The target is a limonene-1,2-epoxide hydrolase domain-containing protein from Pseudomonadota.

Target sequence: MTYNIQLTREFIAAWEDKNLDKILAMMSENCVYHNIPLPVMEGHDKIREFIAPVLEMSQRIVWDIHYIAEDDANSVFTERTDKFLINEKWVELPVCGIMTFEKGLITHWRDYFDLMTFEDAMKAAHS

Starting minibinder: MTLEELLELGKKIDPNDAEGLDRYYEALVDLIDELQEEGDRYKREGDLERAEAVLEARREAVRVSIGAFVALYKAKKNQ

Here is the predicted structure of the unmutated complex.
């Protein structure tokens, strides 16, 4: 298991702990975070604006890693099911993500998922 | 209501008006459902160009609805 794979598991644990400060501390100052169906976010301020309400809305977060691997260019690939407990209902989203590391920090994070699946899960958690 | 009209309406909504944001979110959900049905109809008719344009508008409406959902949550928390 590589060091970047260990960091990726630590990063996911920080999400499950809802630890915003730790999440941001593992990302470089100008980190590019892109949920592919949505607009790109650059830098800690914009990323915090997005992540903070997600953590706050979530009563519990469980991100199940199904597969994890690293290429020869410091990018870690995960296939996950991201689960959020919102309004007493589990929002579950299958995700394939890529995190690129430089000097032990995430510099780029792209998550690929189906937008209609996400919208349907959010709609179900609204009522 | 069209996507363009909902986008203009969204710019005017008071972020502390949870009831207004709830109606806005519901209107977006209704539009998303209407666009899906319209796109499916064009597919059945073989008009794939119009089907694609409609479903692209649906994807944009979904993106907007996510922001509305977050705004509604924030407004409810502050009540």
């Amino acid at each position: 298991m590589t060091y970047n794979i260990q960091l990726t598991r630590e990063f996911i644990a920080a999400w499950e702990d809802k630890n915003l400060d730790k999440i941001l501390a593992m990302m470089s100052e100008n980190c590019v975070y892109h949920n592919i169906p949505l607009p790109v976010m650059e830098g800690h301020d914009k990323i915090r604006e997005f992540i903070a309400p997600v953590l706050e809305m979530s009563q519990r977060i469980v991100w199940d890693i199904h597969y994890i691997a690293e290429d020869d260019a410091n990018s870690v690939f995960t296939e996950r099911t991201d689960k959020f407990l919102i309004n007493e209902k589990w929002v579950e989203l299958p995700v394939c993500g890529i995190m690129t590391f430089e000097k032990g920090l995430i510099t780029h994070w792209r998550d690929y998922f189906d937008l209609m699946t996400f919208e349907d899960a959010m709609k179900a958690a609204h009522s | 209501m069209t996507l363009e009209e909902l986008l203009e309406l969204g710019k005017k909504i008071d972020p502390n008006d949870a009831e207004g944001l709830d109606r806005y979110y519901e209107a977006l959900v209704d539009l998303i459902d209407e666009l899906q049905e319209e796109g499916d109809r064009y597919k059945r008719e073989g008009d794939l160009e119009r089907a694609e344009a409609v479903l692209e508008a649906r994807r944009e409406a979904v993106r907007v609805s996510i922001g509305a959902f977050v705004a509604l949550y924030k407004a409810k928390k502050n009540q």

All structures were modelled, and their binding effects were predicted rather than measured.

The first trial changed binder Tyr73 to Met and Lys77 to Arg, and was predicted to impair binding. On helix 3, Tyr73 had rested against target Glu56 and Met57 and hydrogen-bonded to the Glu56 backbone, while Lys77 formed a salt bridge with that glutamate. The mutant could not be placed reliably, and the loss cannot be assigned to either mutation.

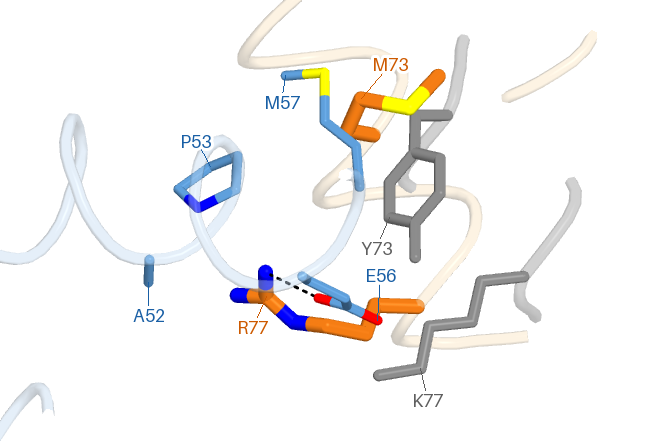
Tyr73 to Met and Lys77 to Arg, with old side chains gray, new ones orange, and target residues, including Glu56 and Met57, blue. Only one of the repeated predictions is pictured each time, with dashes for its possible hydrogen bonds; a bond that most other predictions lack is treated as absent in the text.

Val62 to Ile, on helix 3, was predicted to be neutral and was not kept. Although one carbon larger, isoleucine touched the same target residues as valine, Leu115 and Glu119.

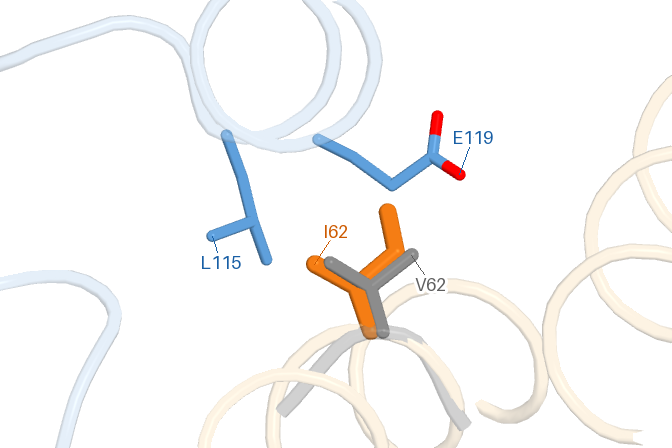
Val62 to Ile beside target Leu115 and Glu119.

With Asp22 to Lys and Leu72 to Arg, predicted affinity decreased sharply. Asp22, on helix 2, had hydrogen-bonded to target His126, which Leu72 grazed from helix 3. Two new positive charges may be unwelcome near this histidine, though the modelled arrangement was too uncertain to tell.

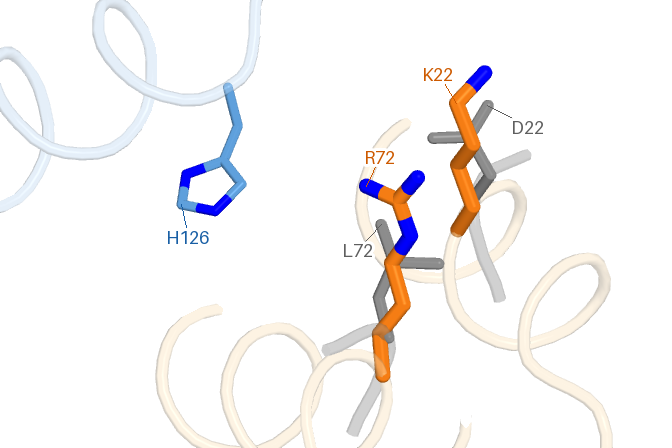
Asp22 to Lys and Leu72 to Arg near target His126.

Arg59 to Tyr with Val62 to Trp left predicted affinity about unchanged, and neither was retained. The binder shifted, bringing Tyr59 against target Leu38 and Pro39, and Trp62 against target Leu38, Phe50, Phe118 and Glu119. Meanwhile, binder Arg63 lost a hydrogen bond and Ile66 lost its packing, so the large rings appear to have traded old contacts for new.

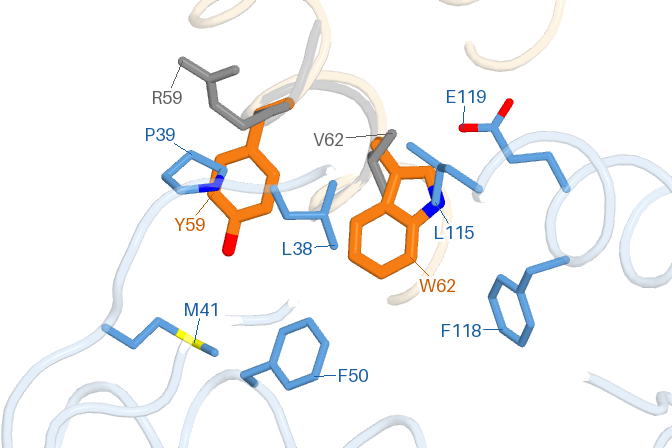
Arg59 to Tyr and Val62 to Trp near target Leu38, Pro39, Phe50 and Phe118, with the old binder overlaid on the new pose.

A variant combining Asp22 to Glu and Tyr73 to Asp was expected to be a weaker binder. It gave no dependable pose, but replacing an aromatic ring with a short acid could both remove packing and repel target Glu56.

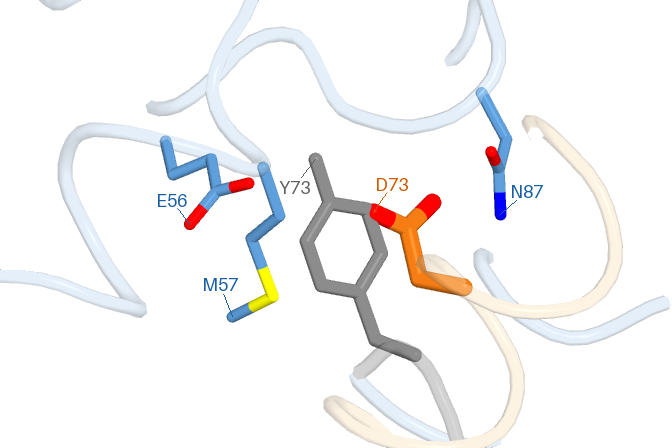
Tyr73 to Asp near target Glu56, Met57 and Asn87.

Tyr73 to Leu, tried alone, was predicted to destabilize the complex. Its contacts were uncertain, but hydrophobicity by itself seems insufficient here: leucine lacks tyrosine's reach, flat ring and hydroxyl.

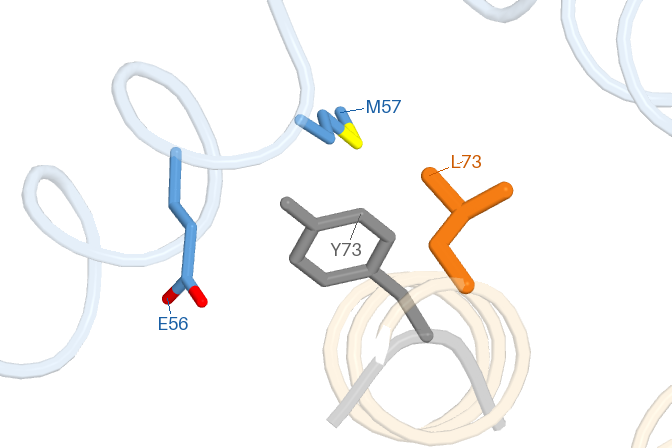
Tyr73 to Leu beside target Glu56 and Met57.

Arg63 to Phe, on helix 3, was predicted to improve binding and became the best design so far. A hydrogen bond to the backbone of target Pro37 gave way to packing against Pro39 in the same loop, suggesting that this patch suits a nonpolar partner. Elsewhere, binder Arg58 gained a salt bridge with target Glu119 and binder Phe69 reached target Ile86 and Ala125, while binder Asp33 lost its bridge to target Lys123.

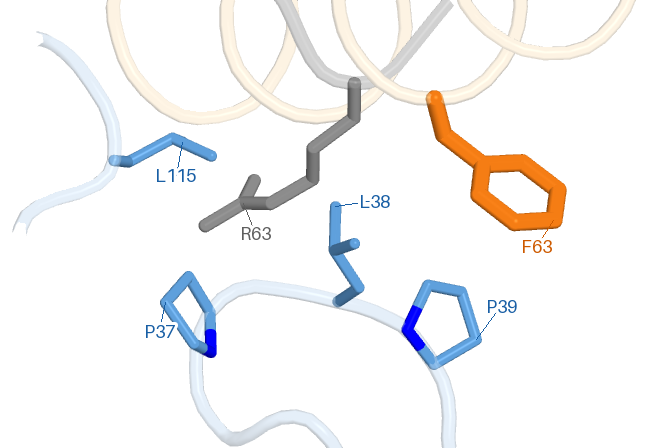
Arg63 to Phe beside target Pro37, Leu38 and Pro39.

On that background, Tyr25 to Ser, Phe63 to Asn and Lys76 to Phe were together predicted to be strongly deleterious. Tyr25 had leaned on target His126 and Phe63 on target Pro39, whereas Lys76 hardly met the target. No reliable pose emerged, but exchanging two packing rings for small polar groups is a plausible cause.

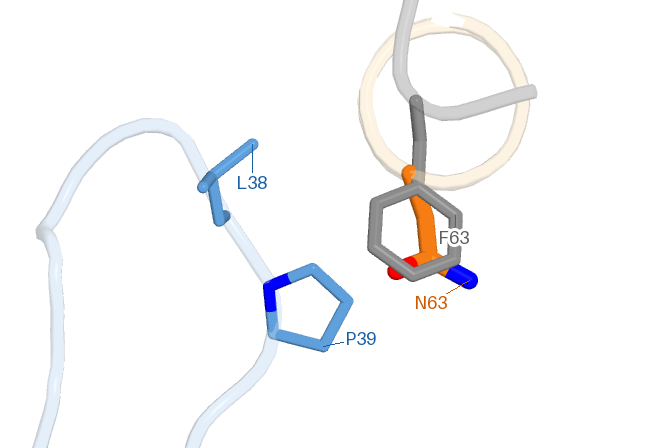
Phe63 to Asn beside target Leu38 and Pro39.

The next trial combined Tyr25 to Asn, Asp33 to Tyr and Phe69 to Ala, and predicted affinity decreased greatly. Phe69 had nestled among target Met57, Ile86, Met122, Ala125 and His126, a mostly hydrophobic patch that alanine could scarcely cover. The mutant's placement was unclear, however, and the two helix 2 mutations may also have contributed.

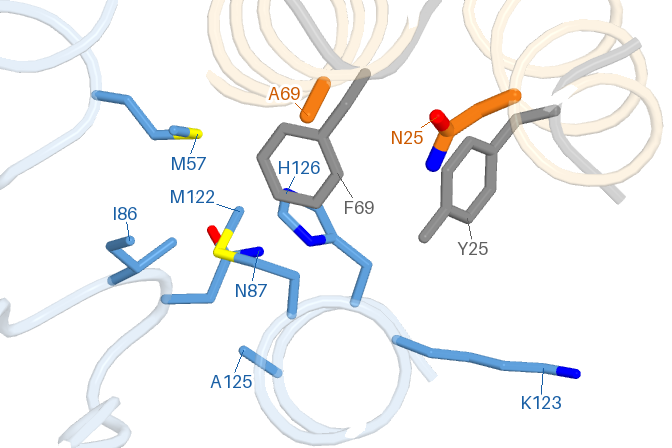
Phe69 to Ala and Tyr25 to Asn near target Met57, Ile86, Met122 and His126.

Ile32 to His and Gln36 to Met, both on helix 2, were predicted to destabilize the complex substantially. His32 pressed against target Glu119, which isoleucine had only brushed, while position 36 stayed marginal to target Met116. The glutamate lost its salt bridge with binder Arg58 and its contact with binder Val62, so histidine may have displaced more useful partners.

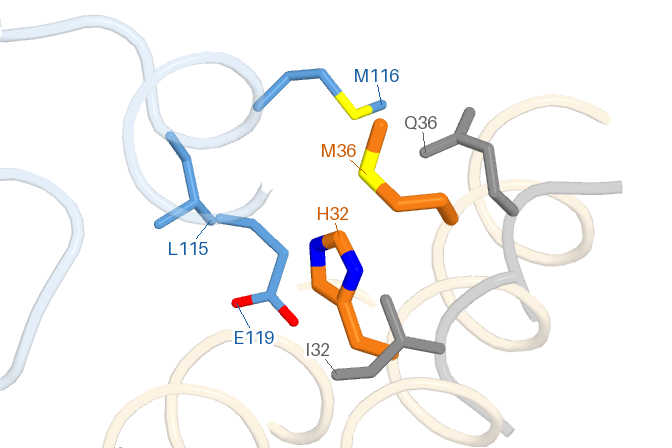
Ile32 to His and Gln36 to Met near target Met116 and Glu119.

Tyr25 to Phe with Glu26 to Asp was expected to give a much weaker binder. Phe25 still met target His126 and added target Met122, but the shorter Asp26 nearly lost touch with the histidine. Binder Arg58 also lost its bridge to target Glu119. Even conservative substitutions can be costly, perhaps because reach or a single hydroxyl matters.

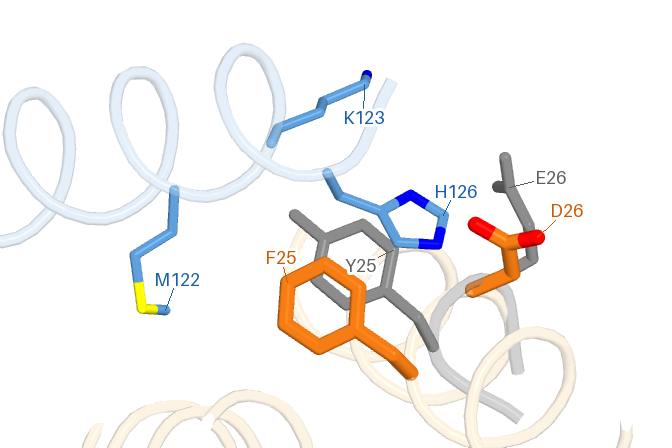
Tyr25 to Phe and Glu26 to Asp near target Met122, Lys123 and His126.

With Asp22 to Glu, Phe63 to Met and Val70 to Gly, predicted affinity increased greatly, and all three entered the best design so far. Met63 lay against both target Leu38 and Pro39, possibly because a flexible chain follows the loop better than a ring. Glu22 packed against target His126 in place of a hydrogen bond, and Gly70 gave up most of valine's contact with target Pro53 and Met57. Binder Ile66 reached target Phe50, and binder Asp33 regained its bridge to target Lys123. No mutation was tested alone, so the credit belongs to the set.

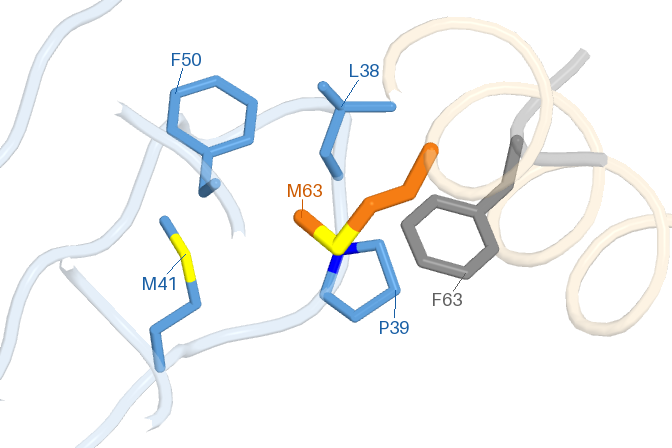
Phe63 to Met among target Leu38, Pro39, Met41 and Phe50.

Glu26 to Lys was predicted to be neutral and was not adopted. Lysine packed against target His126 instead of hydrogen-bonding to it, and binder Glu22 took up that role, which may have compensated. Binder Lys77 lost its bridge to target Glu56 without an evident net cost.

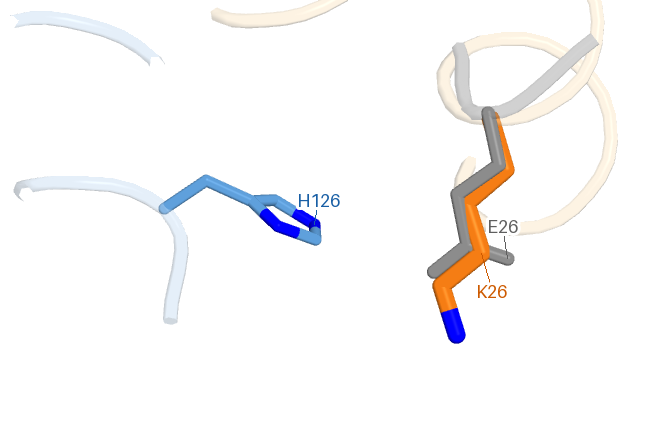
Glu26 to Lys beside target His126.

Together, Tyr25 to Phe, Arg58 to Gln and Glu60 to Asp were predicted to impair binding severely. Phe25 still touched target His126 and position 60 remained peripheral, but uncharged Gln58 settled against target Leu115 without the salt bridge to target Glu119. Binder Lys74 and Lys77 also let go of target Glu56. New packing by binder Ile32 and Gln36 apparently could not replace the charge pairs, although the missing Tyr25 hydroxyl may matter too.

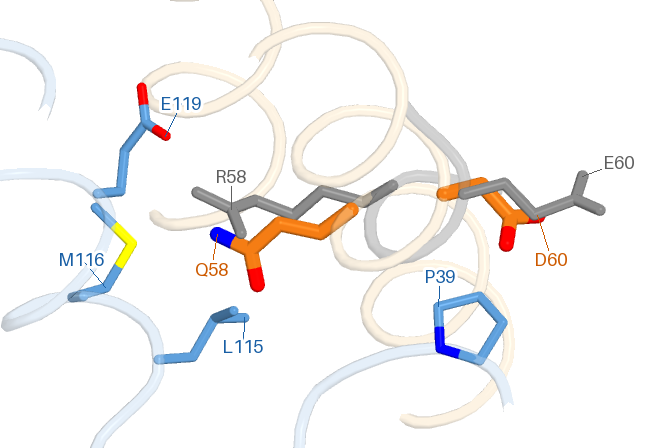
Arg58 to Gln and Glu60 to Asp near target Pro39, Leu115 and Glu119.

Val62 to Ile with Leu72 to Phe was predicted to stabilize the complex, and both were carried forward. Ile62 kept valine's contacts with target Leu38 and Glu119 and added target Leu115, while Phe72 had no consistent target partner. Binder Ile66 gained target Pro53, and binder Tyr73 exchanged target Glu56 for Ile86. Since Ile62 was neutral earlier, the gain may reflect its changed surroundings or an indirect effect of Phe72.

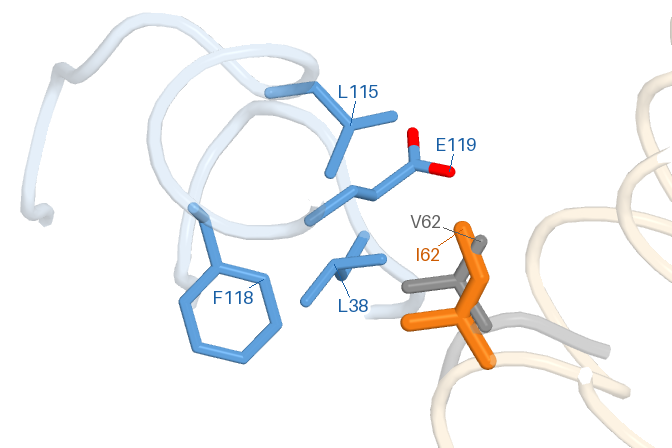
Val62 to Ile among target Leu38, Leu115, Phe118 and Glu119.

Val29 to Glu, on helix 2, made little difference to predicted affinity and was set aside. Both side chains only skimmed target Lys123; placing an opposite charge nearby did not produce a salt bridge.

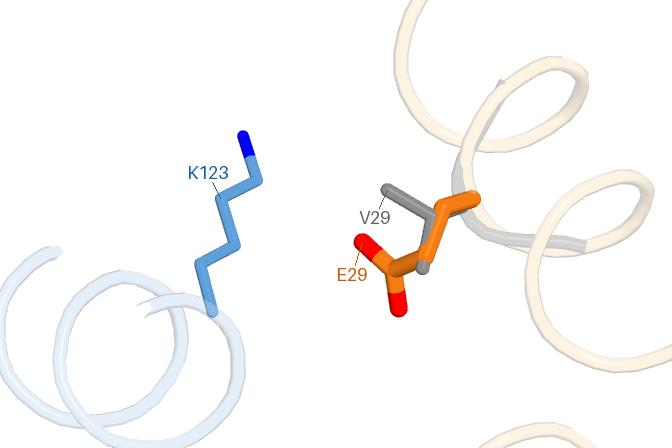
Val29 to Glu near target Lys123.

Arg58 to Pro was predicted to be highly deleterious. The salt bridge to target Glu119 vanished, and proline made no lasting contact in its place. Lacking a backbone amide hydrogen, it may also have distorted helix 3.

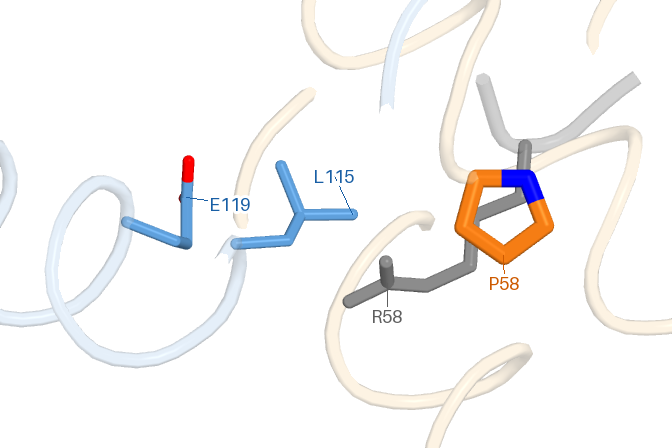
Arg58 to Pro near target Leu115 and Glu119.

Asp33 to Pro with Lys74 to Arg was expected to yield a far weaker binder. Arg74 lay against target Glu56 as lysine had, but Pro33 lost the salt bridge to target Lys123, and binder Ile66, Phe69 and Tyr73 each shed some packing. Proline within helix 2 is the likelier cause, though it was not isolated.

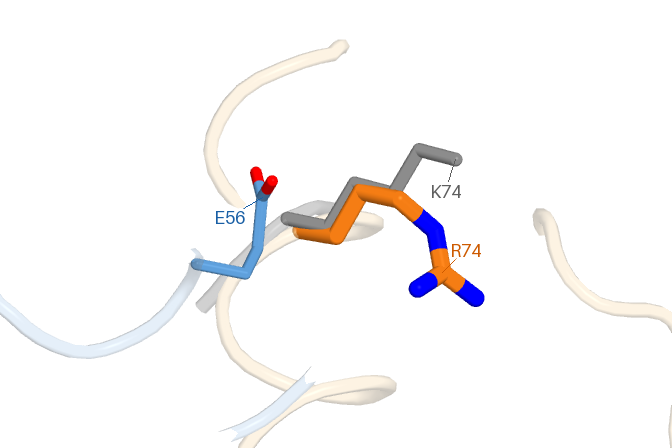
Lys74 to Arg beside target Glu56.

The best design overall carried Asp22 to Glu, Val62 to Ile, Arg63 to Met, Val70 to Gly and Leu72 to Phe. Its interface was modelled with confidence, and it was expected to be a much stronger binder than the starting design.

Final sequence: MTLEELLELGKKIDPNDAEGLERYYEALVDLIDELQEEGDRYKREGDLERAEAVLEARREAIMVSIGAFGAFYKAKKNQ

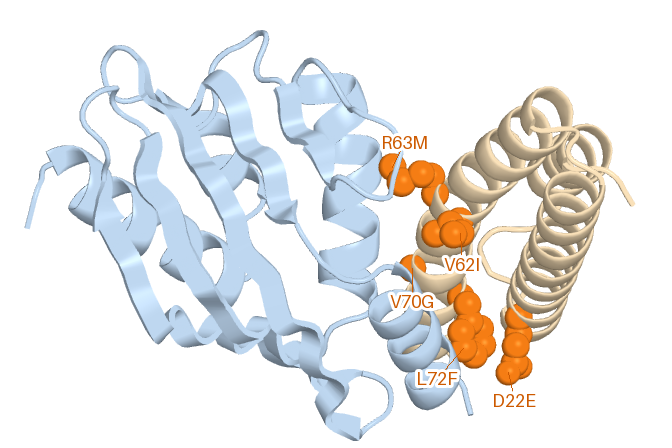
The final complex, with the target pale blue, the binder pale orange, and side chains that differ from the start as orange spheres.

Against this target, the predictions favored a hydrophobic face on binder helix 3: Ile62 against target Leu38 and Leu115, flexible Met63 along the target's Leu38 to Met41 loop, and Ile66 against target Phe50, Pro53 and Phe118. Aromatic rings at binder positions 69 and 73 covered the patch around target Met57 and Ile86, while position 70 needed no side chain.

Around that face, they favored salt bridges from binder Arg58 to target Glu119 and, less critically, from binder Asp33 and Lys77 to target Lys123 and Glu56, respectively. Binder Glu22, Tyr25 and Glu26 surrounded target His126. The predictions argued against prolines within the helices and against replacing Tyr73 with a nonaromatic residue. On the evidence of combined mutations only, they also discouraged replacing binder Tyr25, shrinking binder Phe69 or crowding target Glu119 from binder position 32.